# Mutating a minibinder against a Ruminococcus acyl carrier protein

The target was an acyl carrier protein from Ruminococcus: MEKKLIDEKLRKILKDNTLMALCDENVKESSDLVEDLGLDSLTLVSFISDVEDELDIEFELDELSTDIIGKYGSLLELAENKINNKE

The starting binder had 92 residues: MKKKESEEEAKAIKKLMRQLRIQAVFMAQEAEELGDDDAEEMVREIFEALKKRAEKRLEAKGIDNEAIIEALMKAAEEFFIKIWRKRRKKNQ

Co-folded model of the target and the binder:
Amino acid sequence: MEKKLIDEKLRKILKDNTLMALCDENVKESSDLVEDLGLDSLTLVSFISDVEDELDIEFELDELSTDIIGKYGSLLELAENKINNKE
Amino acid sequence: MKKKESEEEAKAIKKLMRQLRIQAVFMAQEAEELGDDDAEEMVREIFEALKKRAEKRLEAKGIDNEAIIEALMKAAEEFFIKIWRKRRKKNQ
């Protein structure tokens, strides 16, 4: 699956989970999902669980770090790696 | 009808398990930065909110779920404690 398609899926999931309307322009690779995009902790958990469900992947315990999955670009790269390594 | 509800129940339970696993990891990371009393209070509040959310979701599907939710919440709490102790040992 191409990174661009994964990016589009993640942005849709993020938009579906937020309390505010997010524009694609507001979501950058350096964006912190909590501090920059305003997700509260329950919404962040919901978002990550929806990502796992939609992409049919499972993040490892070491990968479920707010340093990794809390930043959009890092999450996108991790998701791409998980999808491409399923086989 | 019962088969369809059972399939929807299993799907909802799987999603709850994903959420509880992820939440436990996040709380363990946050708890490292707190004193023990503050960490215990935070964990209690968050797990109670998750329990209420899970109950609401399953009730919306018409599923009798209390025993399953209690078992999942207990497993999540045990999982959190295990991760939290492991992370504290790494930081010592």

The target's site combined hydrophobic residues (L44, V45, I48, L61, L64, I69) with acidic ones (D50, E52, D53, E58). The binder met it mainly through helix 1, where I22, V25 and F26 packed against the hydrophobic surface and K15, R18 and R21 formed salt bridges. Binder Q29 hydrogen-bonded to the backbone of a target loop and the adjoining helix, and F79, on binder helix 3, rested against target L61.

Every structure, and every gain, loss or neutral effect described here, was estimated by computation rather than measured. Each design mutated the running best, initially the starting binder, and its mutations were carried forward only if it improved on it.

## Design 1

The K15->M + R18->Y + Q23->D + V25->I variant brought neither gain nor loss in predicted binding. M15 traded a salt bridge with target D50 for packing on V45 and S49, while Y18 replaced its salt bridge to target E52 with a hydrogen bond and reached I48, L61 and L64. The pose shifted, and binder R21 lost its contacts as K11 and K14 found acidic partners, so gains and losses may have cancelled.

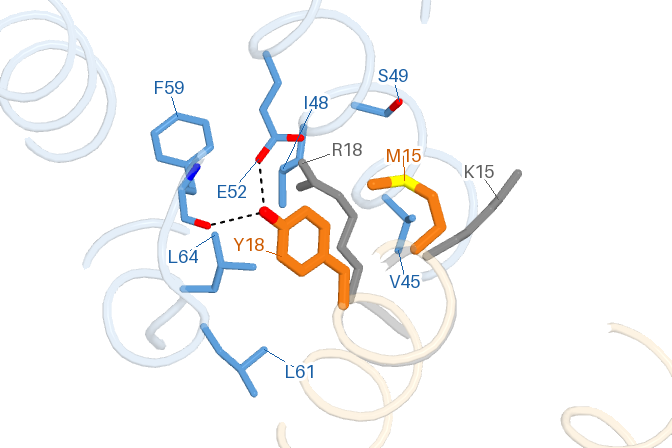
R18->Y and K15->M near target V45, E52 and L64, with the old binder laid onto the new pose (old side chains gray, new ones orange, target residues blue). These views use one predicted model apiece and draw its polar contacts as dashes; the text goes by what most predictions agree on, which may be fewer bonds.

## Design 2

R18->L + F26->Y + F79->I rendered the binder far less potent in the prediction, with no reliable pose. Leucine could not keep arginine's salt bridge to target E52, and tyrosine added a hydroxyl where phenylalanine had met target L44, V45 and I69. Either could have been costly.

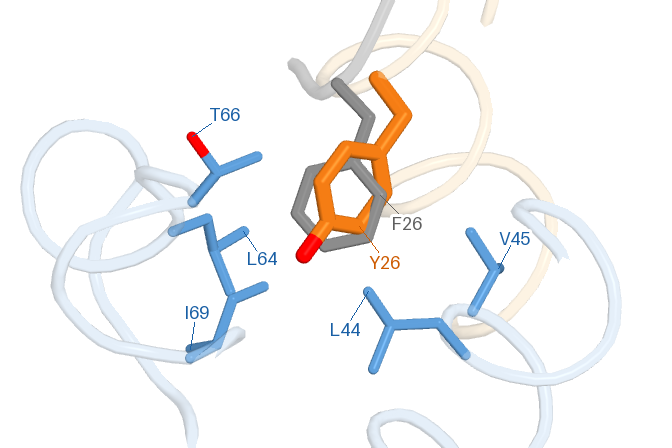
F26->Y beside target L44, V45 and I69.

## Design 3

What R18->K + R21->T + A49->N + R53->Q did was greatly reduce predicted binding. No dependable complex emerged. Both binder arginines that paired with target E52 were replaced, and lysine, though positive, offers fewer hydrogen-bonding options.

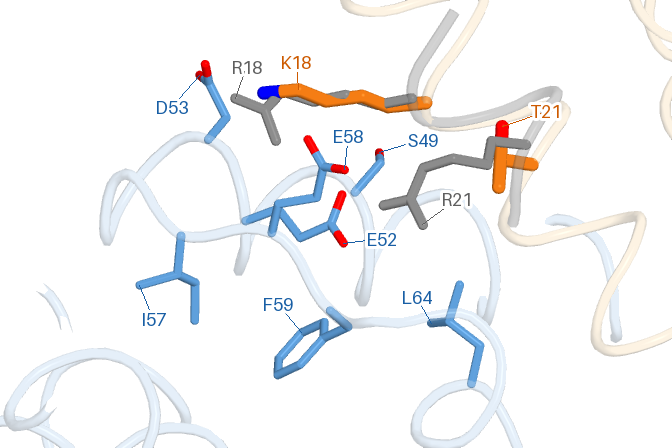
R18->K and R21->T near target E52, D53 and E58, with the variant laid onto the earlier pose.

## Design 4

Q19->K + R21->K + R53->S left the modelled hold on the target about as it was. K19 packed on target V45 and S49, whereas K21 lost arginine's contacts with E52, E58 and F59. New salt bridges from binder R18 to target E58 and from binder K15 to target D53 may have compensated.

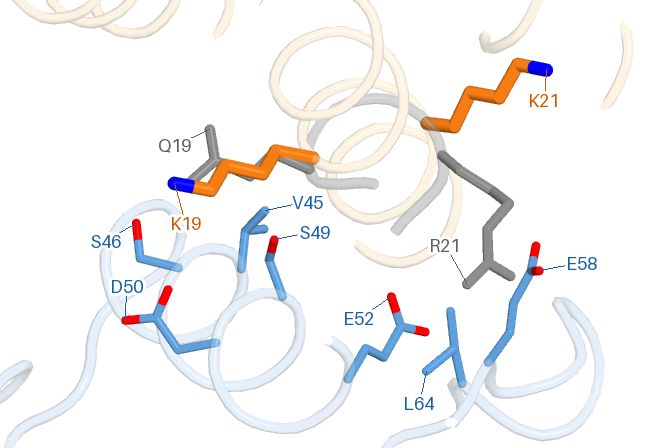
Q19->K and R21->K near target V45, S49, E52 and E58.

## Design 5

The R18->I + R21->M + Q29->E variant was dropped, being predicted to bind far worse. Its placement on the target was uncertain. Removing two positive charges and adding a negative one probably suited this acidic site poorly.

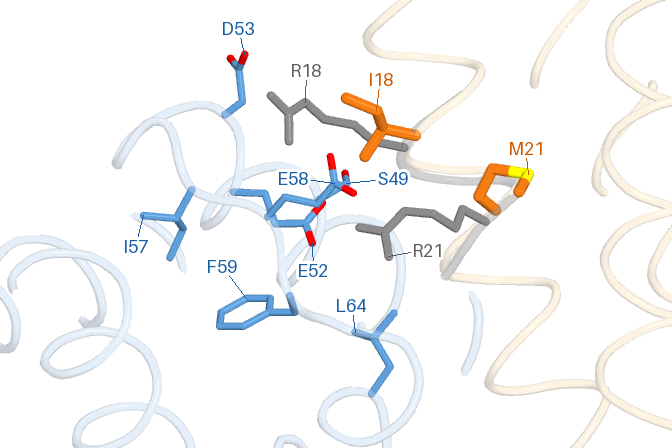
R18->I and R21->M near target E52, D53 and E58, with the variant laid onto the earlier pose.

## Design 6

K11->R + Q19->E + Q29->A + D64->S yielded a binder of similar computed potency. E19 packed on target V45, and binder positions 11 and 64 stayed out of steady contact. A29 gave up the hydrogen bonds to the backbone of target L64 and T66, suggesting that these were dispensable.

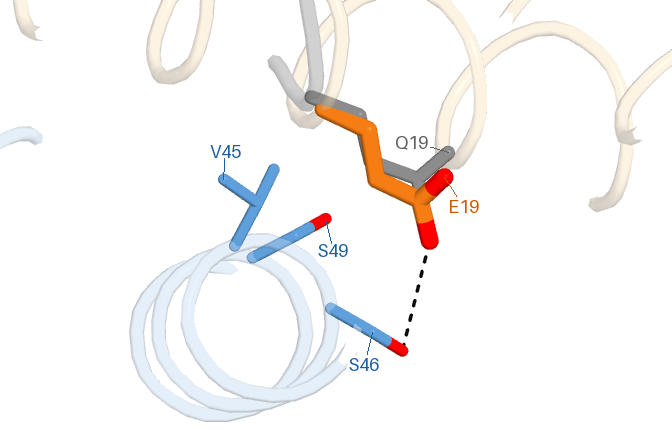
Q19->E beside target V45, S46 and S49.

## Design 7

A12->I + F26->L + Q29->S + I46->Q did little to predicted binding. L26 kept target I69 but lost L44 and V45, and S29 made no lasting contact. A smaller hydrophobic side chain apparently sufficed at binder position 26.

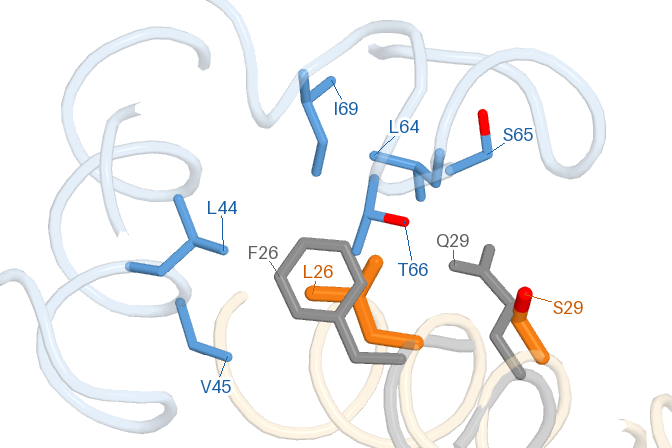
F26->L and Q29->S near target L44, T66 and I69.

## Design 8

F26->Q + Q29->S + R53->W + F79->L left the predicted hold much looser, without a trustworthy pose. Since Q29->S had been tolerated in design 7, a polar glutamine facing target L44, V45 and I69 was a plausible cause, although the bulky W53 and shortened L79 could not be excluded.

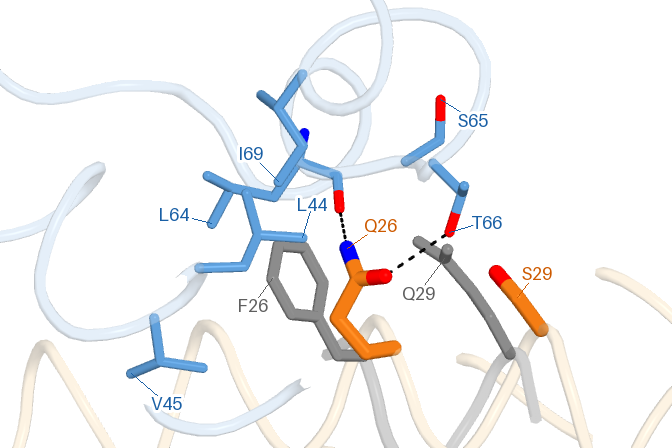
F26->Q and Q29->S near target L44, V45 and I69.

## Design 9

The K15->R + Q29->N + A49->H + F79->L variant was expected to bind about as well as the running best. R15 preserved the salt bridge to target D50, and N29 still hydrogen-bonded to the L64 backbone. L79 lost target L61, a contact this design seemed able to spare.

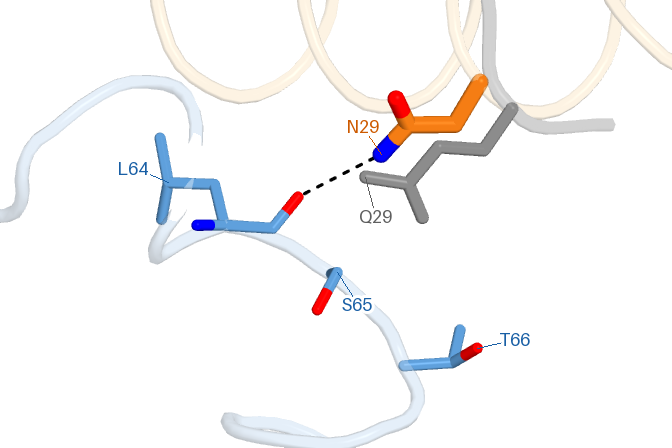
Q29->N beside target L64, S65 and T66.

## Design 10

R21->V + I22->L + F26->E made the binder far less potent by prediction, and it could not be placed with confidence. Glutamate brought a charge to the target's hydrophobic patch, while valine removed the bridge to target E52. Leucine also reshaped the side chain that had packed on target V45, I48 and S49, but its own effect was not separable.

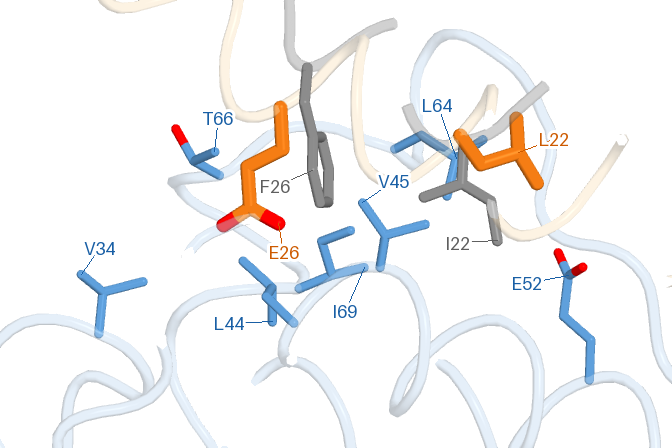
I22->L and F26->E near target L44, V45 and I69, with the variant laid onto the earlier pose.

## Design 11

The net effect of R21->L + R53->Q + R57->P + F79->L was to leave modelled binding roughly unchanged. L21 made no steady contact, and L79 only grazed target L61. Binder R18 took over the hydrogen bond to the target F59 backbone and K15 paired with target D53, again suggesting that neighbours could cover for R21.

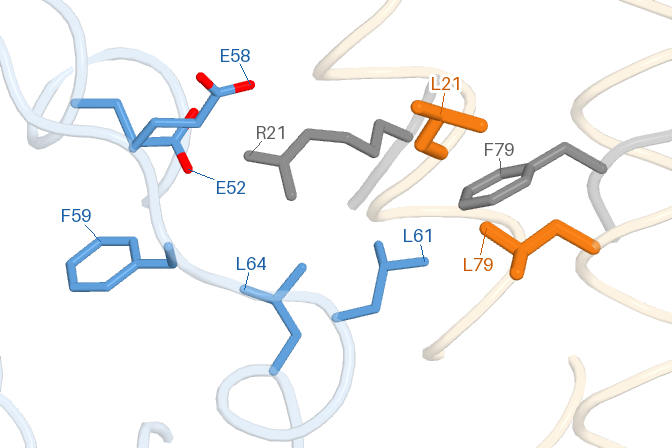
R21->L and F79->L near target E52, F59 and L61.

## Design 12

R18->F + V25->I + L50->M + R53->K loosened the computed hold and left the pose unresolved. Design 1 had tolerated I25 alongside Y18. Phenylalanine lacks the hydroxyl with which tyrosine could bond to target E52, a possible explanation, though the other mutations differed too.

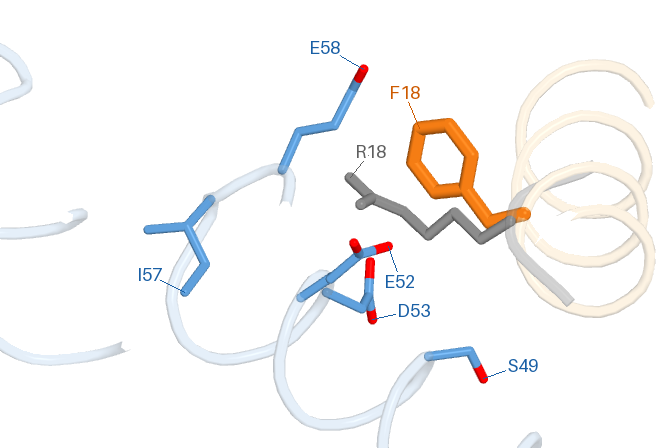
R18->F near target S49, E52 and D53, with the variant laid onto the earlier pose.

## Design 13

The R18->K + R21->L + L50->W + R53->H variant was set aside as a weaker predicted binder, with no convincing pose. L21 had been tolerated while R18 remained, so K18 may have been unable to compensate in the same way. The large tryptophan near target L42 was another candidate.

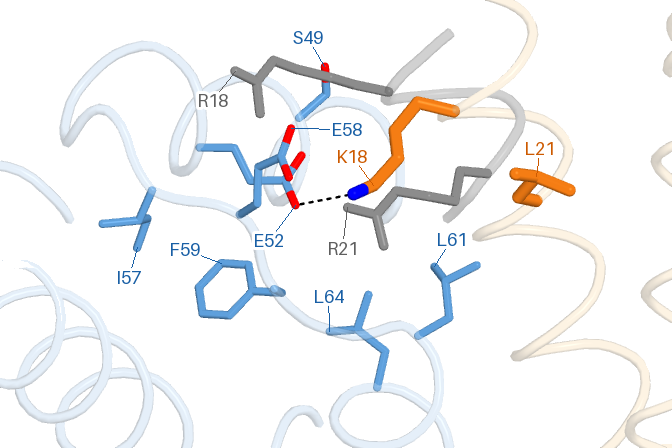
R18->K and R21->L near target E52, E58 and F59.

## Design 14

V25->A + I46->E + R53->I + A76->G rendered the binder more potent in the prediction, and the design became the running best. Only A25 made steady contact, still packing on target L64. Binder R21, F26 and Q29 gained packing on target L61, L64 and T66, respectively, although R18 and Q29 lost backbone hydrogen bonds. Alanine may have let helix 1 settle closer, but no mutation was tested alone.

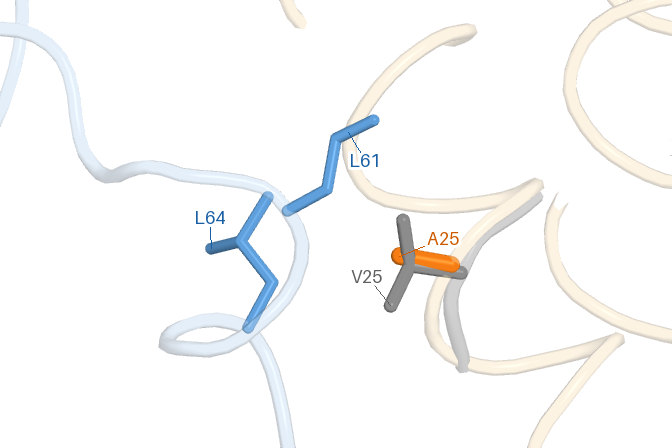
V25->A beside target L61 and L64.

## Design 15

What R18->Q + F26->L + W84->F did was boost predicted binding, and all three mutations were carried forward. Q18 exchanged the salt bridge for hydrogen bonds to target E52, D53 and the S49 backbone, while binder K15 gained bonds to target S49 and D53. L26 packed on target L44 and S65, giving up V45, L64 and I69, and F84 stayed off the interface. The richer polar network may have outweighed the reduced packing.

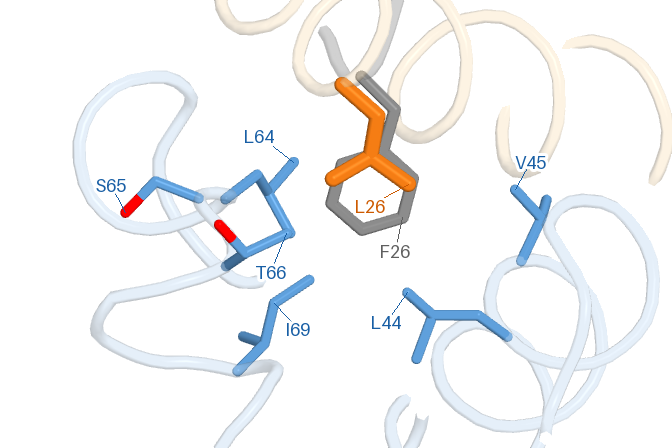
F26->L beside target L44, S65 and I69.

## Design 16

Q19->A + F79->L + K82->R + R87->K left the expected hold looser than that of the running best. Q19 had packed on target V45 and hydrogen-bonded to S49, whereas alanine merely brushed V45. Binder Q23 also lost a hydrogen bond to target S41. Because L79 still packed on target L61, the losses on helix 1 seemed the likelier cause.

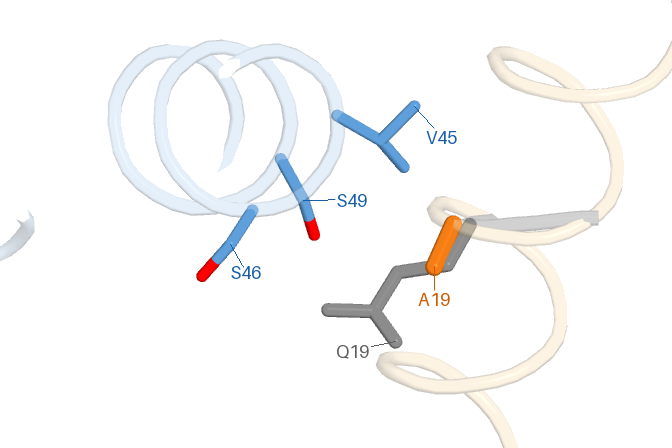
Q19->A beside target V45, S46 and S49.

## Design 17

The R21->N + A25->V + L26->Y + F79->K variant was discarded, with far worse predicted binding and no settled pose. Asparagine could not form a salt bridge to target E58, tyrosine again brought a hydroxyl near L44, and lysine placed a charge by L61. Blame could not be apportioned.

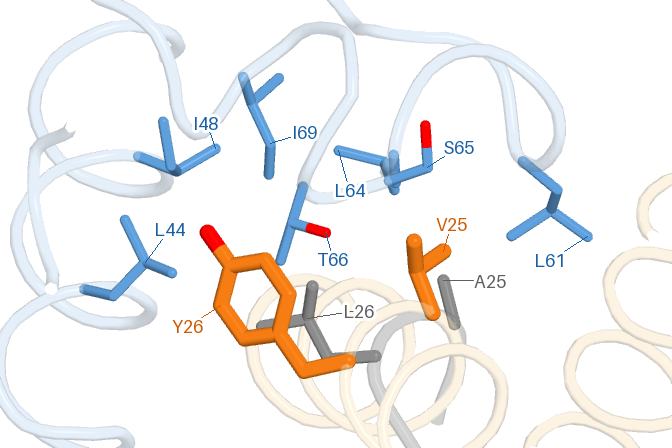
L26->Y and A25->V near target L44, L64 and I69, with the variant laid onto the earlier pose.

## Design 18

R21->K + L26->Q + F79->Y + K82->L produced a binder of much lower computed potency, whose pose was unreliable. K21 had been tolerated in design 4, albeit with R18 present. As in design 8, glutamine at binder position 26 probably matched the target's hydrophobic patch poorly.

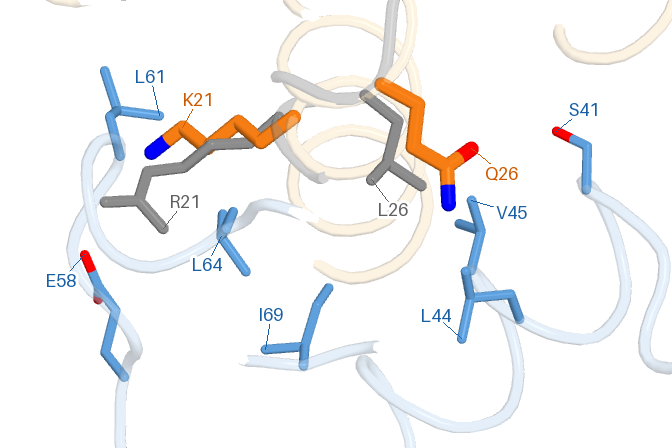
R21->K and L26->Q near target L44, E58 and I69, with the variant laid onto the earlier pose.

## Design 19

Q18->R + A75->K + K86->E improved predicted binding, making this the running best. R18 restored the salt bridge to target E52 and packed on S49 and D53, while binder K15 lost its recently gained bonds. K75 made no steady contact and E86 only skimmed target L61, but binder R87 now engaged target L61 and D62. Since leaving and restoring R18 both accompanied gains, the helix 3 changes may have mattered as well.

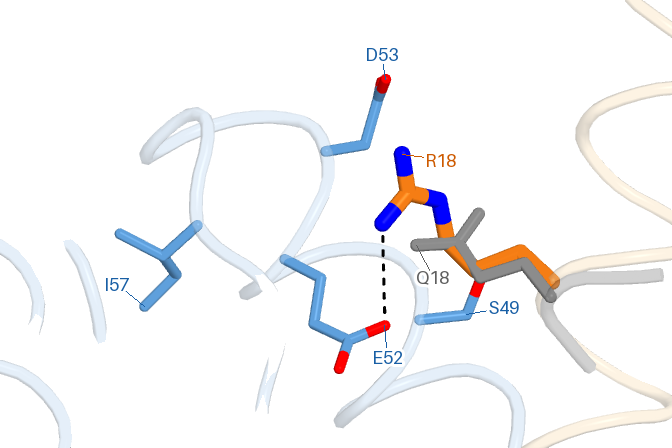
Q18->R beside target S49, E52 and D53.

## What the target favored

Design 19 was the best overall, with a confidently modelled interface and far better predicted binding than the start.

Its sequence was: MKKKESEEEAKAIKKLMRQLRIQAALMAQEAEELGDDDAEEMVREEFEALKKIAEKRLEAKGIDNEAIIEALMKKGEEFFIKIFRERRKKNQ

It differed from the starting binder by V25->A + F26->L + I46->E + R53->I + A75->K + A76->G + W84->F + K86->E.

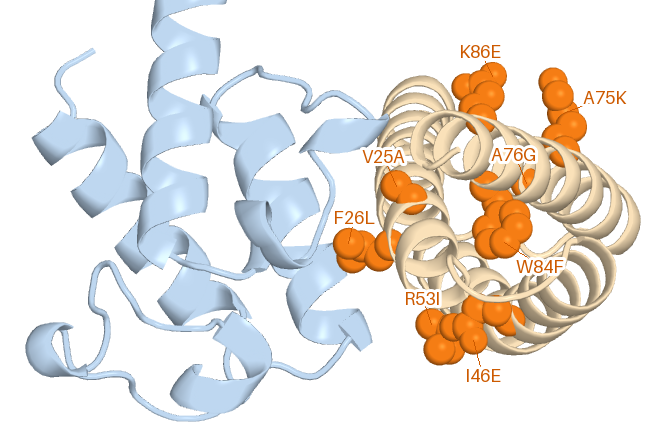
The final complex, with the target pale blue, the binder pale orange and side chains that differ from the start as orange spheres.

The predictions favored a helix 1 with a hydrophobic centre and polar flanks. Binder I22 lay against target V45, I48 and L64, a small A25 against L64, and L26 against S65 and I69. Phenylalanine also served at position 26. On one flank, binder R18 and R21 paired with target E52, R21 also reached E58, and Q19 packed on V45 and S49. Position 18 appeared to need a side chain able to bond to the target's acids, with arginine, glutamine and tyrosine all accommodated. On the other flank, binder Q29 bonded to target T66, though it was replaceable. From helix 3, I83 and R87 added contacts around target L61.

The predictions argued against tyrosine, glutamine or glutamate at binder position 26, against lysine or a purely hydrophobic residue at 18, and against replacing R18 and R21 together. Alanine at 19 was also suspect. Because mutations always came in groups, these preferences remained inferences from recurring patterns.